# A Helical Minibinder Against the Organic Hydroperoxide Resistance Regulator

The starting design is an 80-residue minibinder that lays two helices against a bacterial protein, the organic hydroperoxide resistance transcriptional regulator. All structures and binding effects described here are computed, not measured.

Target sequence: MTEEVLQLSAQVCFPLYAASRKITQQYTKYLTPLDLTYPQYLVLLVLWEEGTLMVNAIGERLYLDSGTLTPLLKRMETKELLTRIRCKEDERVMWITLTEKGKQLEEKAKEIPLQLKETIPLSTQEFETLKTLTYKILNQEQITK

Starting binder: PSLRDILREIAVRELNRRANQLLEIQKPVMAQIRGLEAKLHHHGHLSRADEARLRALQEKARIINEAISDIDMAVIALRQ

Predicted starting complex, target first:
Amino acid sequence: MTEEVLQLSAQVCFPLYAASRKITQQYTKYLTPLDLTYPQYLVLLVLWEEGTLMVNAIGERLYLDSGTLTPLLKRMETKELLTRIRCKEDERVMWITLTEKGKQLEEKAKEIPLQLKETIPLSTQEFETLKTLTYKILNQEQITK
Amino acid sequence: PSLRDILREIAVRELNRRANQLLEIQKPVMAQIRGLEAKLHHHGHLSRADEARLRALQEKARIINEAISDIDMAVIALRQ
């Protein structure tokens, strides 16, 4: 007999990884008509909620560093979704603000969360539990890199 | 910097370069899609040929979007 702790069904990391990939793949059919990729959509969610932000503030919301974000934001600027404005007083500070095109996408995107929820076989309570558990993992201060 | 760090940064640069190239390929595809959508809006319909062309362009756009998204996710993973 295989040790129970070594059985695949006893693992939590792998199914979380696999489920995440499965869910993000489902976004593509709803995001392609809006000319958005999934990471671009995540940036827009933050900016629609909070308005103009520094790059590092976006990174804190998305658990990403500025080195990861900068090329992504540059592509979004090329698509005219946002502008990047360097602070003259401190060149290490970069402000990100939505263009009118980026702002207008919010109305078209309102359907996406509703459509995705219909495709995922979880009750409302199960969704809330999953969100609570995943953010508990993400916000654990004692985990170091 | 370690050899691992150098190789990782080389991979990240190449991945971002590919994403930028794919974005340049995607731009004319999206422009053609928007052109056909505008024609549909103005006339209320598309010819059978234009409908087929729109579907093909939309599929191409979907594939390109998936590739760019996969590249962005790979960069995220490499920089963890």

On the binder's first helix, Asn16, Ala19, Asn20 and Leu23 gather around target Arg75. The second helix runs from target Thr28 and Thr32, across the loop bearing Thr37, to Leu64 and Thr68. Binder Asp72 forms a salt bridge with target Arg75, as does binder Arg79 with target Asp65.

Each variant carries replacements in the binder and is compared with its parent, the incumbent, meaning the best design so far.

## 1. Asp72→Leu

With Asp72→Leu, predicted affinity falls far below the incumbent's. The second-helix aspartate rests on target Pro39 and pairs with Arg75. Leucine is similar in size but uncharged, and no reliable complex emerges, suggesting that the salt bridge anchors the binder.

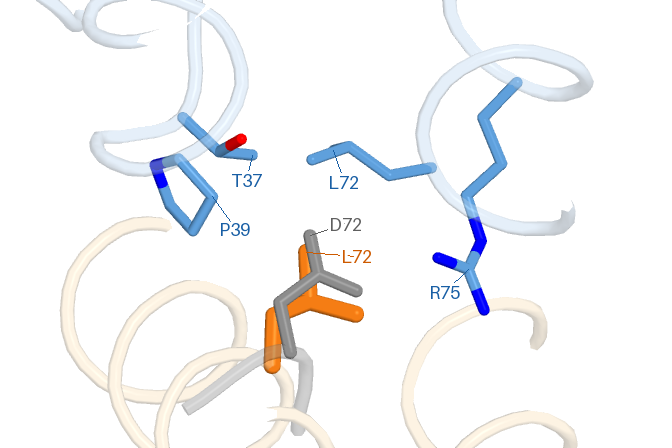
Asp72→Leu near target Pro39 and Arg75, with the old side chain gray, the new one orange and target residues blue. The close-ups each come from a single predicted structure, whose polar contacts are dashed; a bond that most other predictions lack is treated as absent in the text.

## 2. Val75→Lys

Val75→Lys is classed as strongly affinity-reducing in the prediction. The second-helix valine only grazes target Thr68, yet the lysine variant cannot be placed with confidence. A long, positive side chain may be unwelcome so near target Arg75.

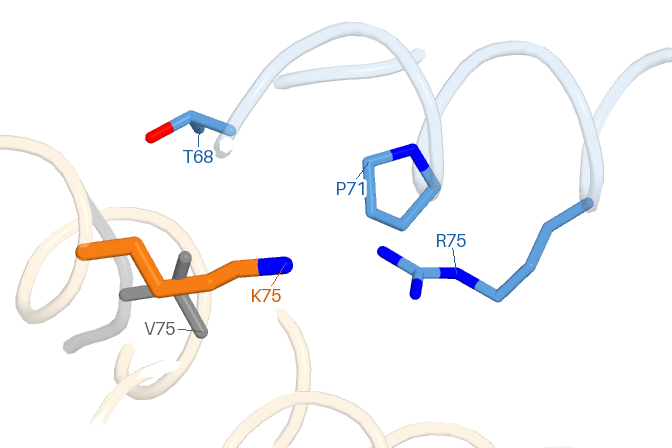
Val75→Lys with target Thr68, Pro71 and Arg75.

## 3. Ile68→Leu

Ile68→Leu does essentially nothing to modelled binding. Isoleucine lies against Thr37 in the target loop, whereas leucine just brushes it, so close packing here appears dispensable. The incumbent keeps isoleucine.

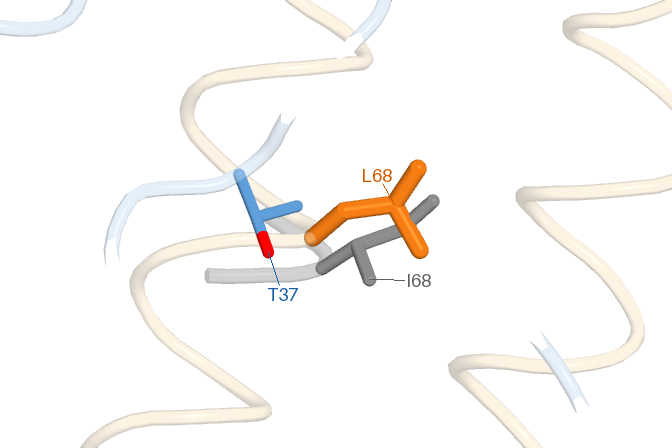
Ile68→Leu beside target Thr37.

## 4. Ala61→Leu, Asn65→Met and Glu66→Lys

Together, Ala61→Leu, Asn65→Met and Glu66→Lys are expected to make binding neither stronger nor weaker. On the second helix, Leu61 finds no lasting partner, and Lys66 gives up target Thr28 for a glancing contact with Gln25. Binder Met65 exchanges hydrogen bonds to target Thr32 and the Leu36 backbone for packing against Asp35 and Leu36. Target Asp35 also gains a hydrogen bond from binder Gln26 while losing Met30. Gains and losses may cancel, and none of the replacements is kept.

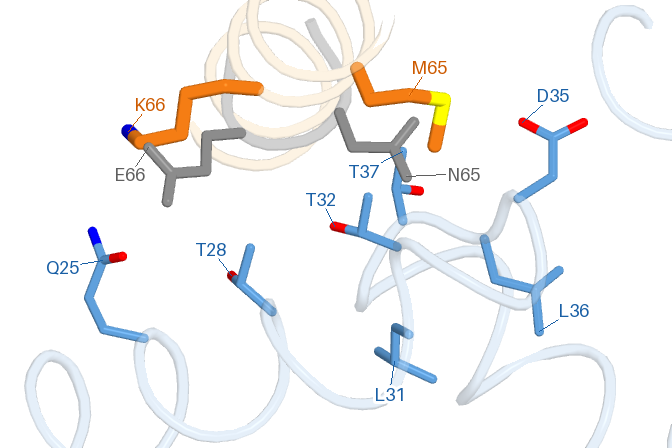
Asn65→Met and Glu66→Lys with target Gln25, Thr28, Thr32, Asp35 and Leu36.

## 5. Gln26→Met, Lys27→Leu and Glu66→Gln

If Gln26→Met, Lys27→Leu and Glu66→Gln are made, binding is predicted to be better. Both first-helix positions remain marginal to the interface, while Gln66 hydrogen-bonds to target Thr28, against which glutamate merely packed. Binder Arg34 now bonds to the backbone of target Pro33, and binder Asn65 settles against target Thr32. A neutral amide may suit Thr28, but no single replacement can take the credit. This variant becomes the incumbent.

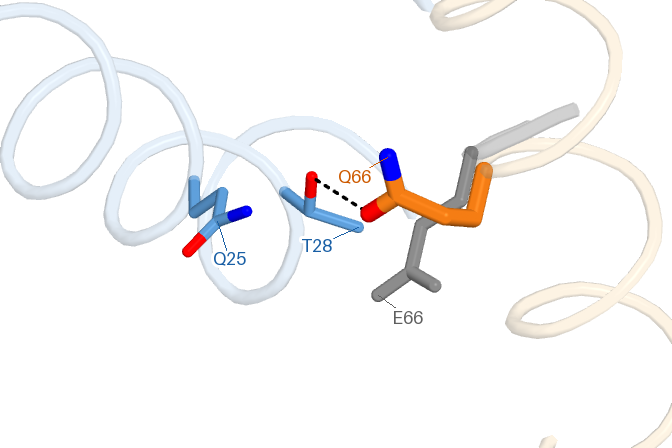
Glu66→Gln with target Gln25 and Thr28.

## 6. Met30→Arg

Met30→Arg registers as no real change in computed affinity. Both side chains reach from the first helix to target Asp35, but arginine forms no salt bridge with it. Binder Met73 gains target Tyr38, while the recently acquired contacts of binder Arg34 and Asn65 lapse. Methionine stays.

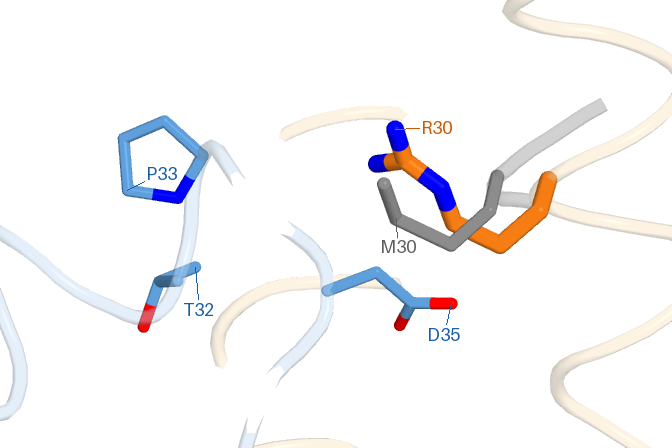
Met30→Arg near target Thr32, Pro33 and Asp35.

## 7. Met30→Ile

With Met30→Ile, predicted affinity roughly matches the incumbent's. Isoleucine leans on target Asp35 as methionine does, with no other contact altered. The position seems to accept varied shapes and charges, and the incumbent stands.

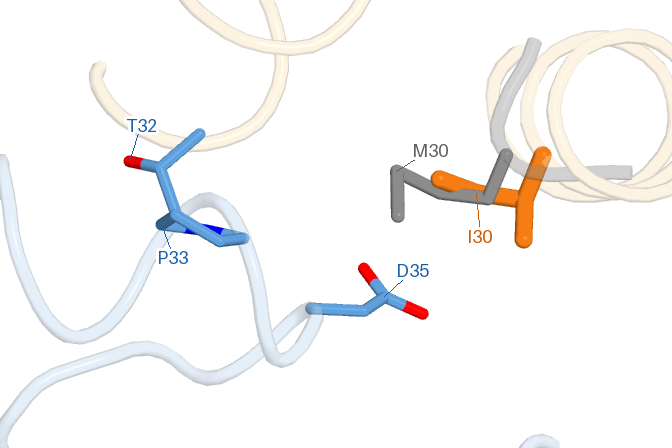
Met30→Ile near target Thr32, Pro33 and Asp35.

## 8. Ala19→Gln

The prediction classes Ala19→Gln as sharply affinity-reducing. Alanine's methyl group sits directly against target Arg75, and with glutamine no convincing bound arrangement is found. The first helix probably approaches too closely here to admit a longer side chain.

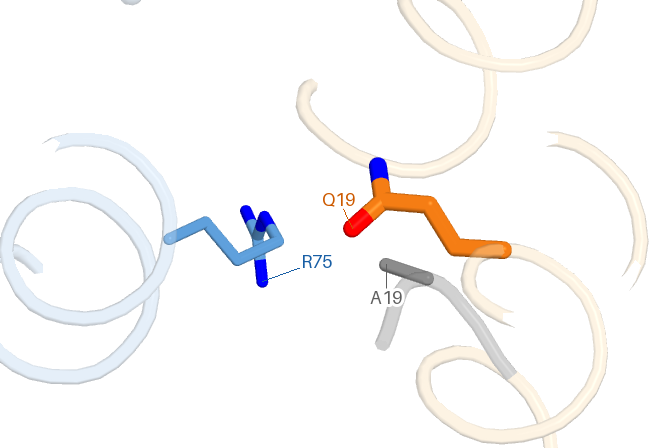
Ala19→Gln beside target Arg75.

## 9. Ala19→Trp

What Ala19→Trp does to modelled binding is reduce it greatly. The indole spreads beyond target Arg75 to Thr78 and Lys79, and binder Asp72 and Val75 gain contacts. However, binder Asn16 leaves target Pro71, and target Arg75 loses its hydrogen bond with binder Asn20 and its packing with Leu23. The ring apparently wins its contacts by displacing more useful ones.

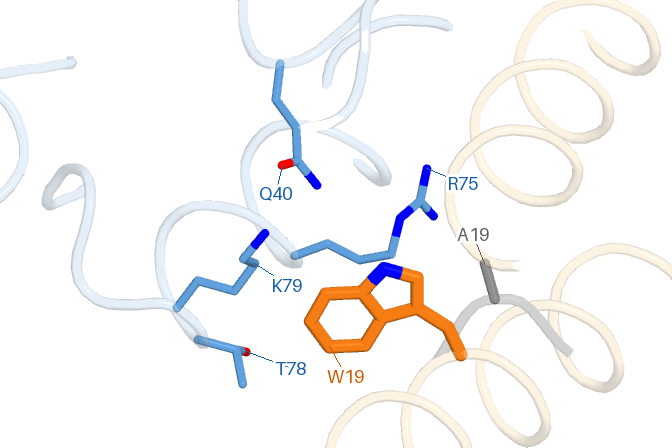
Ala19→Trp with target Gln40, Arg75, Thr78 and Lys79.

## 10. Asn20→Tyr, Asn65→Glu and Arg79→Ser

There is reason to expect that Asn20→Tyr, Asn65→Glu and Arg79→Ser together make binding much weaker. Binder Tyr20 hydrogen-bonds to target Thr78 instead of Arg75. Binder Glu65 abandons target Thr32 and the Leu36 backbone, lying against Asp35 and pairing with Lys79. Binder Ser79 retains target Thr68 but forfeits the Asp65 salt bridge. The new polar contacts seem poor substitutes for the old, although the cost cannot be divided among the replacements.

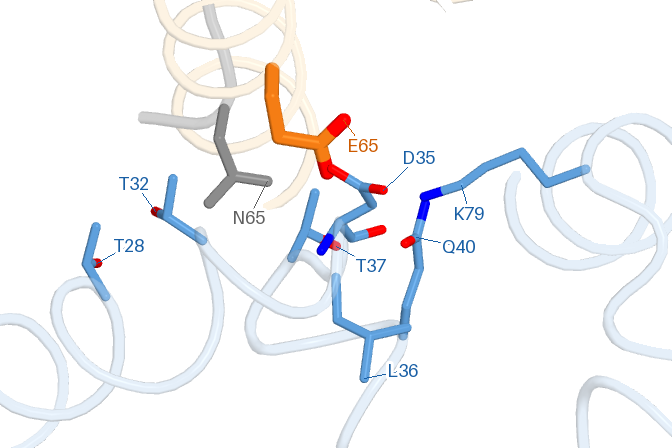
Asn65→Glu with target Thr32, Asp35, Leu36 and Lys79.

## 11. Ala19→Met

If Ala19→Met is made, predicted binding is far poorer. Alanine's fit against target Arg75 gives way to an uncertain placement of the binder. Flexible, nonpolar methionine fares like glutamine and tryptophan, which points to size as the shared problem.

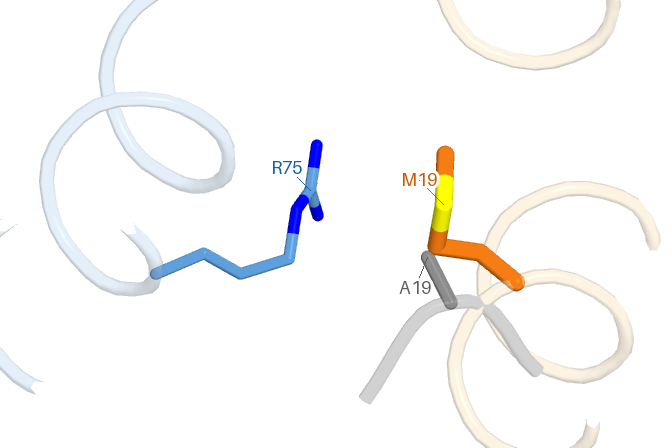
Ala19→Met beside target Arg75.

## 12. Leu23→Lys

Leu23→Lys marks a large predicted regression from the incumbent. Leucine, on the first helix, nestles among target Arg75, Thr78 and Lys79, whereas lysine yields no dependable complex. Placing a positive charge between two basic residues plausibly turns favorable packing into repulsion.

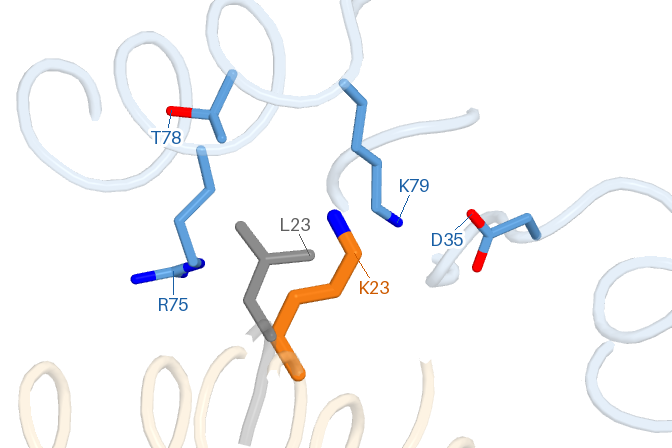
Leu23→Lys with target Asp35, Arg75, Thr78 and Lys79.

## 13. Arg62→Met

With Arg62→Met, computed affinity rises above the incumbent's. Arginine on the second helix scarcely meets target Thr32, but methionine lies across Thr28, Lys29 and Thr32. Threonine methyl groups and the lysine's hydrocarbon stem offer a nonpolar surface that probably suits an uncharged chain. The replacement is carried forward.

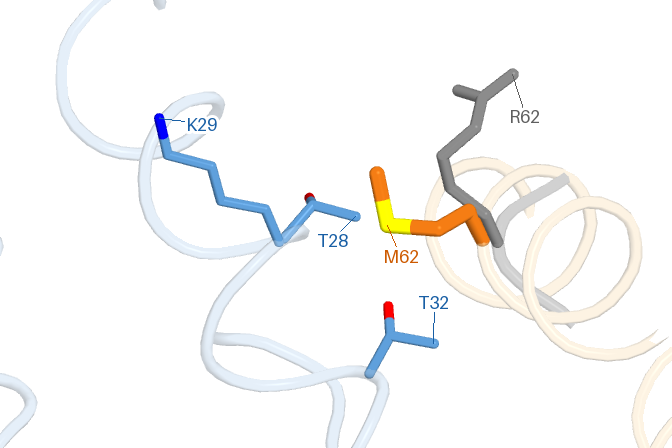
Arg62→Met with target Thr28, Lys29 and Thr32.

## 14. Ser69→Gln

Ser69→Gln is predicted to be affinity-enhancing. Serine, on the second helix, rests against target Thr37. Glutamine keeps that contact, packs against target Tyr38, and hydrogen-bonds to Thr28 and the backbones of Thr24 and Tyr38. Binder Gln66 also gains a bond to target Gln25, and binder Asp72 meets target Leu72. The longer amide, both donor and acceptor, seems to satisfy groups beyond serine's reach. It joins the incumbent.

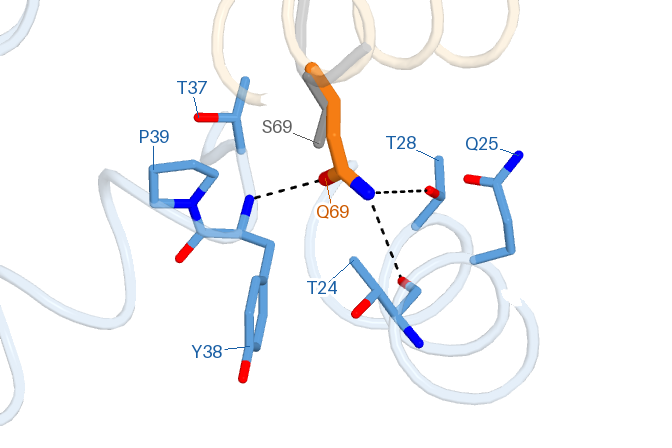
Ser69→Gln with target Thr24, Thr28, Thr37 and Tyr38.

## 15. Ala61→Thr

The modelled effect of Ala61→Thr is to reduce binding. A faint contact with target Thr32 becomes a faint one with Asp35. Meanwhile binder Met62 loses target Thr28 and Lys29, and binder Arg34 loses the target's Pro33 backbone. Branched threonine, less suited to helices than alanine, may unsettle its neighbors.

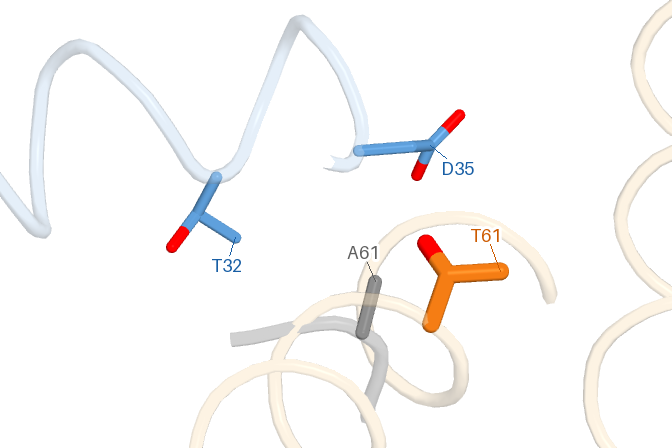
Ala61→Thr near target Thr32 and Asp35.

## 16. Ala61→Leu, Gln66→Asn and Ile76→Ala

Ala61→Leu, Gln66→Asn and Ile76→Ala are jointly expected to make binding far weaker. No trustworthy complex results, so only the old contacts offer clues. Shorter asparagine may miss target Gln25 and Thr28, and alanine probably cannot cover target Pro39, Leu64 and Thr68 as isoleucine does. Binder Leu61 appeared earlier in a neutral combination, but no replacement is isolated here.

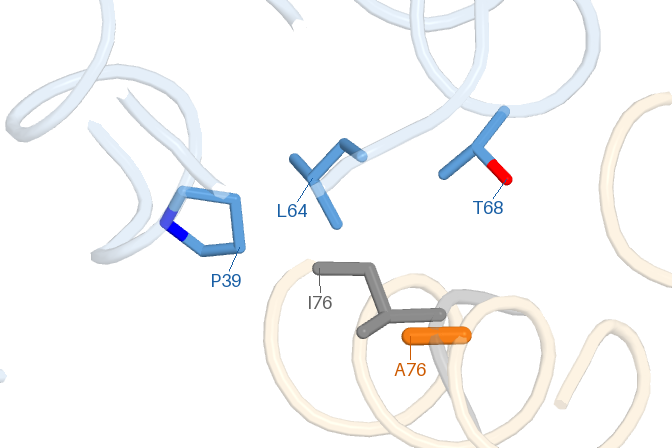
Ile76→Ala, overlaid on the earlier design's pose, with target Pro39, Leu64 and Thr68.

## 17. Ile76→Tyr

If Ile76→Tyr is made, binding is predicted to be much poorer. Tyrosine holds target Leu64 but loses Pro39 and Thr68. Binder Arg79 also loses its hydrogen bond to target Thr68, and binder Asp72 parts from target Leu72. A flat, hydroxyl-tipped ring seems to fit this patch less well than a compact aliphatic group.

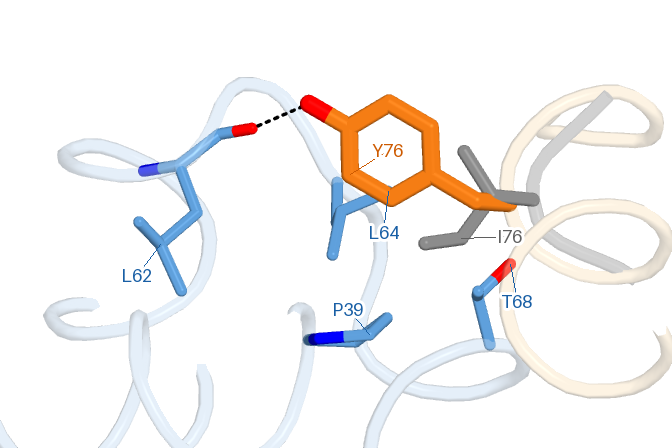
Ile76→Tyr with target Pro39, Leu62, Leu64 and Thr68.

## 18. Ile76→Trp

Ile76→Trp registers as a regression in computed affinity. Tryptophan retains target Pro39 and Leu64 and trades Thr68 for Leu42, while binder Gln66 loses its bond to target Gln25. Broader nonpolar contact may explain why it costs less than tyrosine, but isoleucine stays.

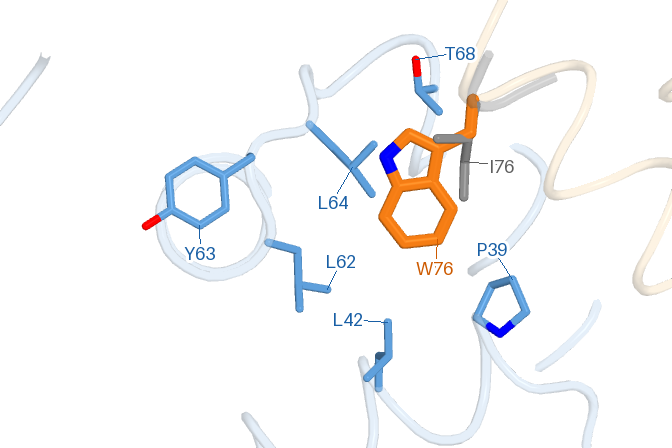
Ile76→Trp with target Pro39, Leu42, Leu64 and Thr68.

## What the target wants from a binder

The best design is variant 14, which carries Gln26→Met, Lys27→Leu, Arg62→Met, Glu66→Gln and Ser69→Gln. Its interface is confidently modelled, and its predicted binding is far better than the starting design's.

Final binder: PSLRDILREIAVRELNRRANQLLEIMLPVMAQIRGLEAKLHHHGHLSRADEARLRALQEKAMIINQAIQDIDMAVIALRQ

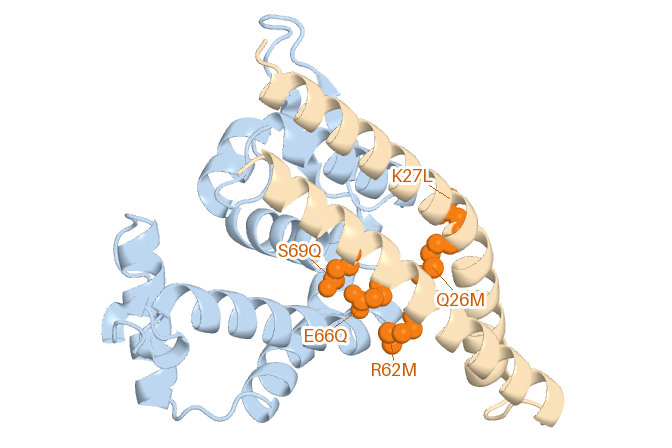
The whole final complex, with the target pale blue, the binder pale orange and side chains that differ from the start as orange spheres.

Around target Arg75, the predictions favor a binder with an acidic residue at 72, a small one at 19 and a nonpolar one at 23, alongside the hydrogen-bonding Asn16 and Asn20. Near target Thr28, they favor methionine at binder position 62 and glutamine at 69. Binder position 76 prefers isoleucine to the aromatics tried. Support for binder Gln66 and Arg79 rests only on their contacts and on combined replacements, while positions 30 and 68 tolerate the alternatives tested.

On the binder, the predictions argue against bulk at 19, lysine at 23 or 75, threonine at 61 and loss of the carboxylate at 72. Added contacts appear to help most when they leave the neighboring ones intact.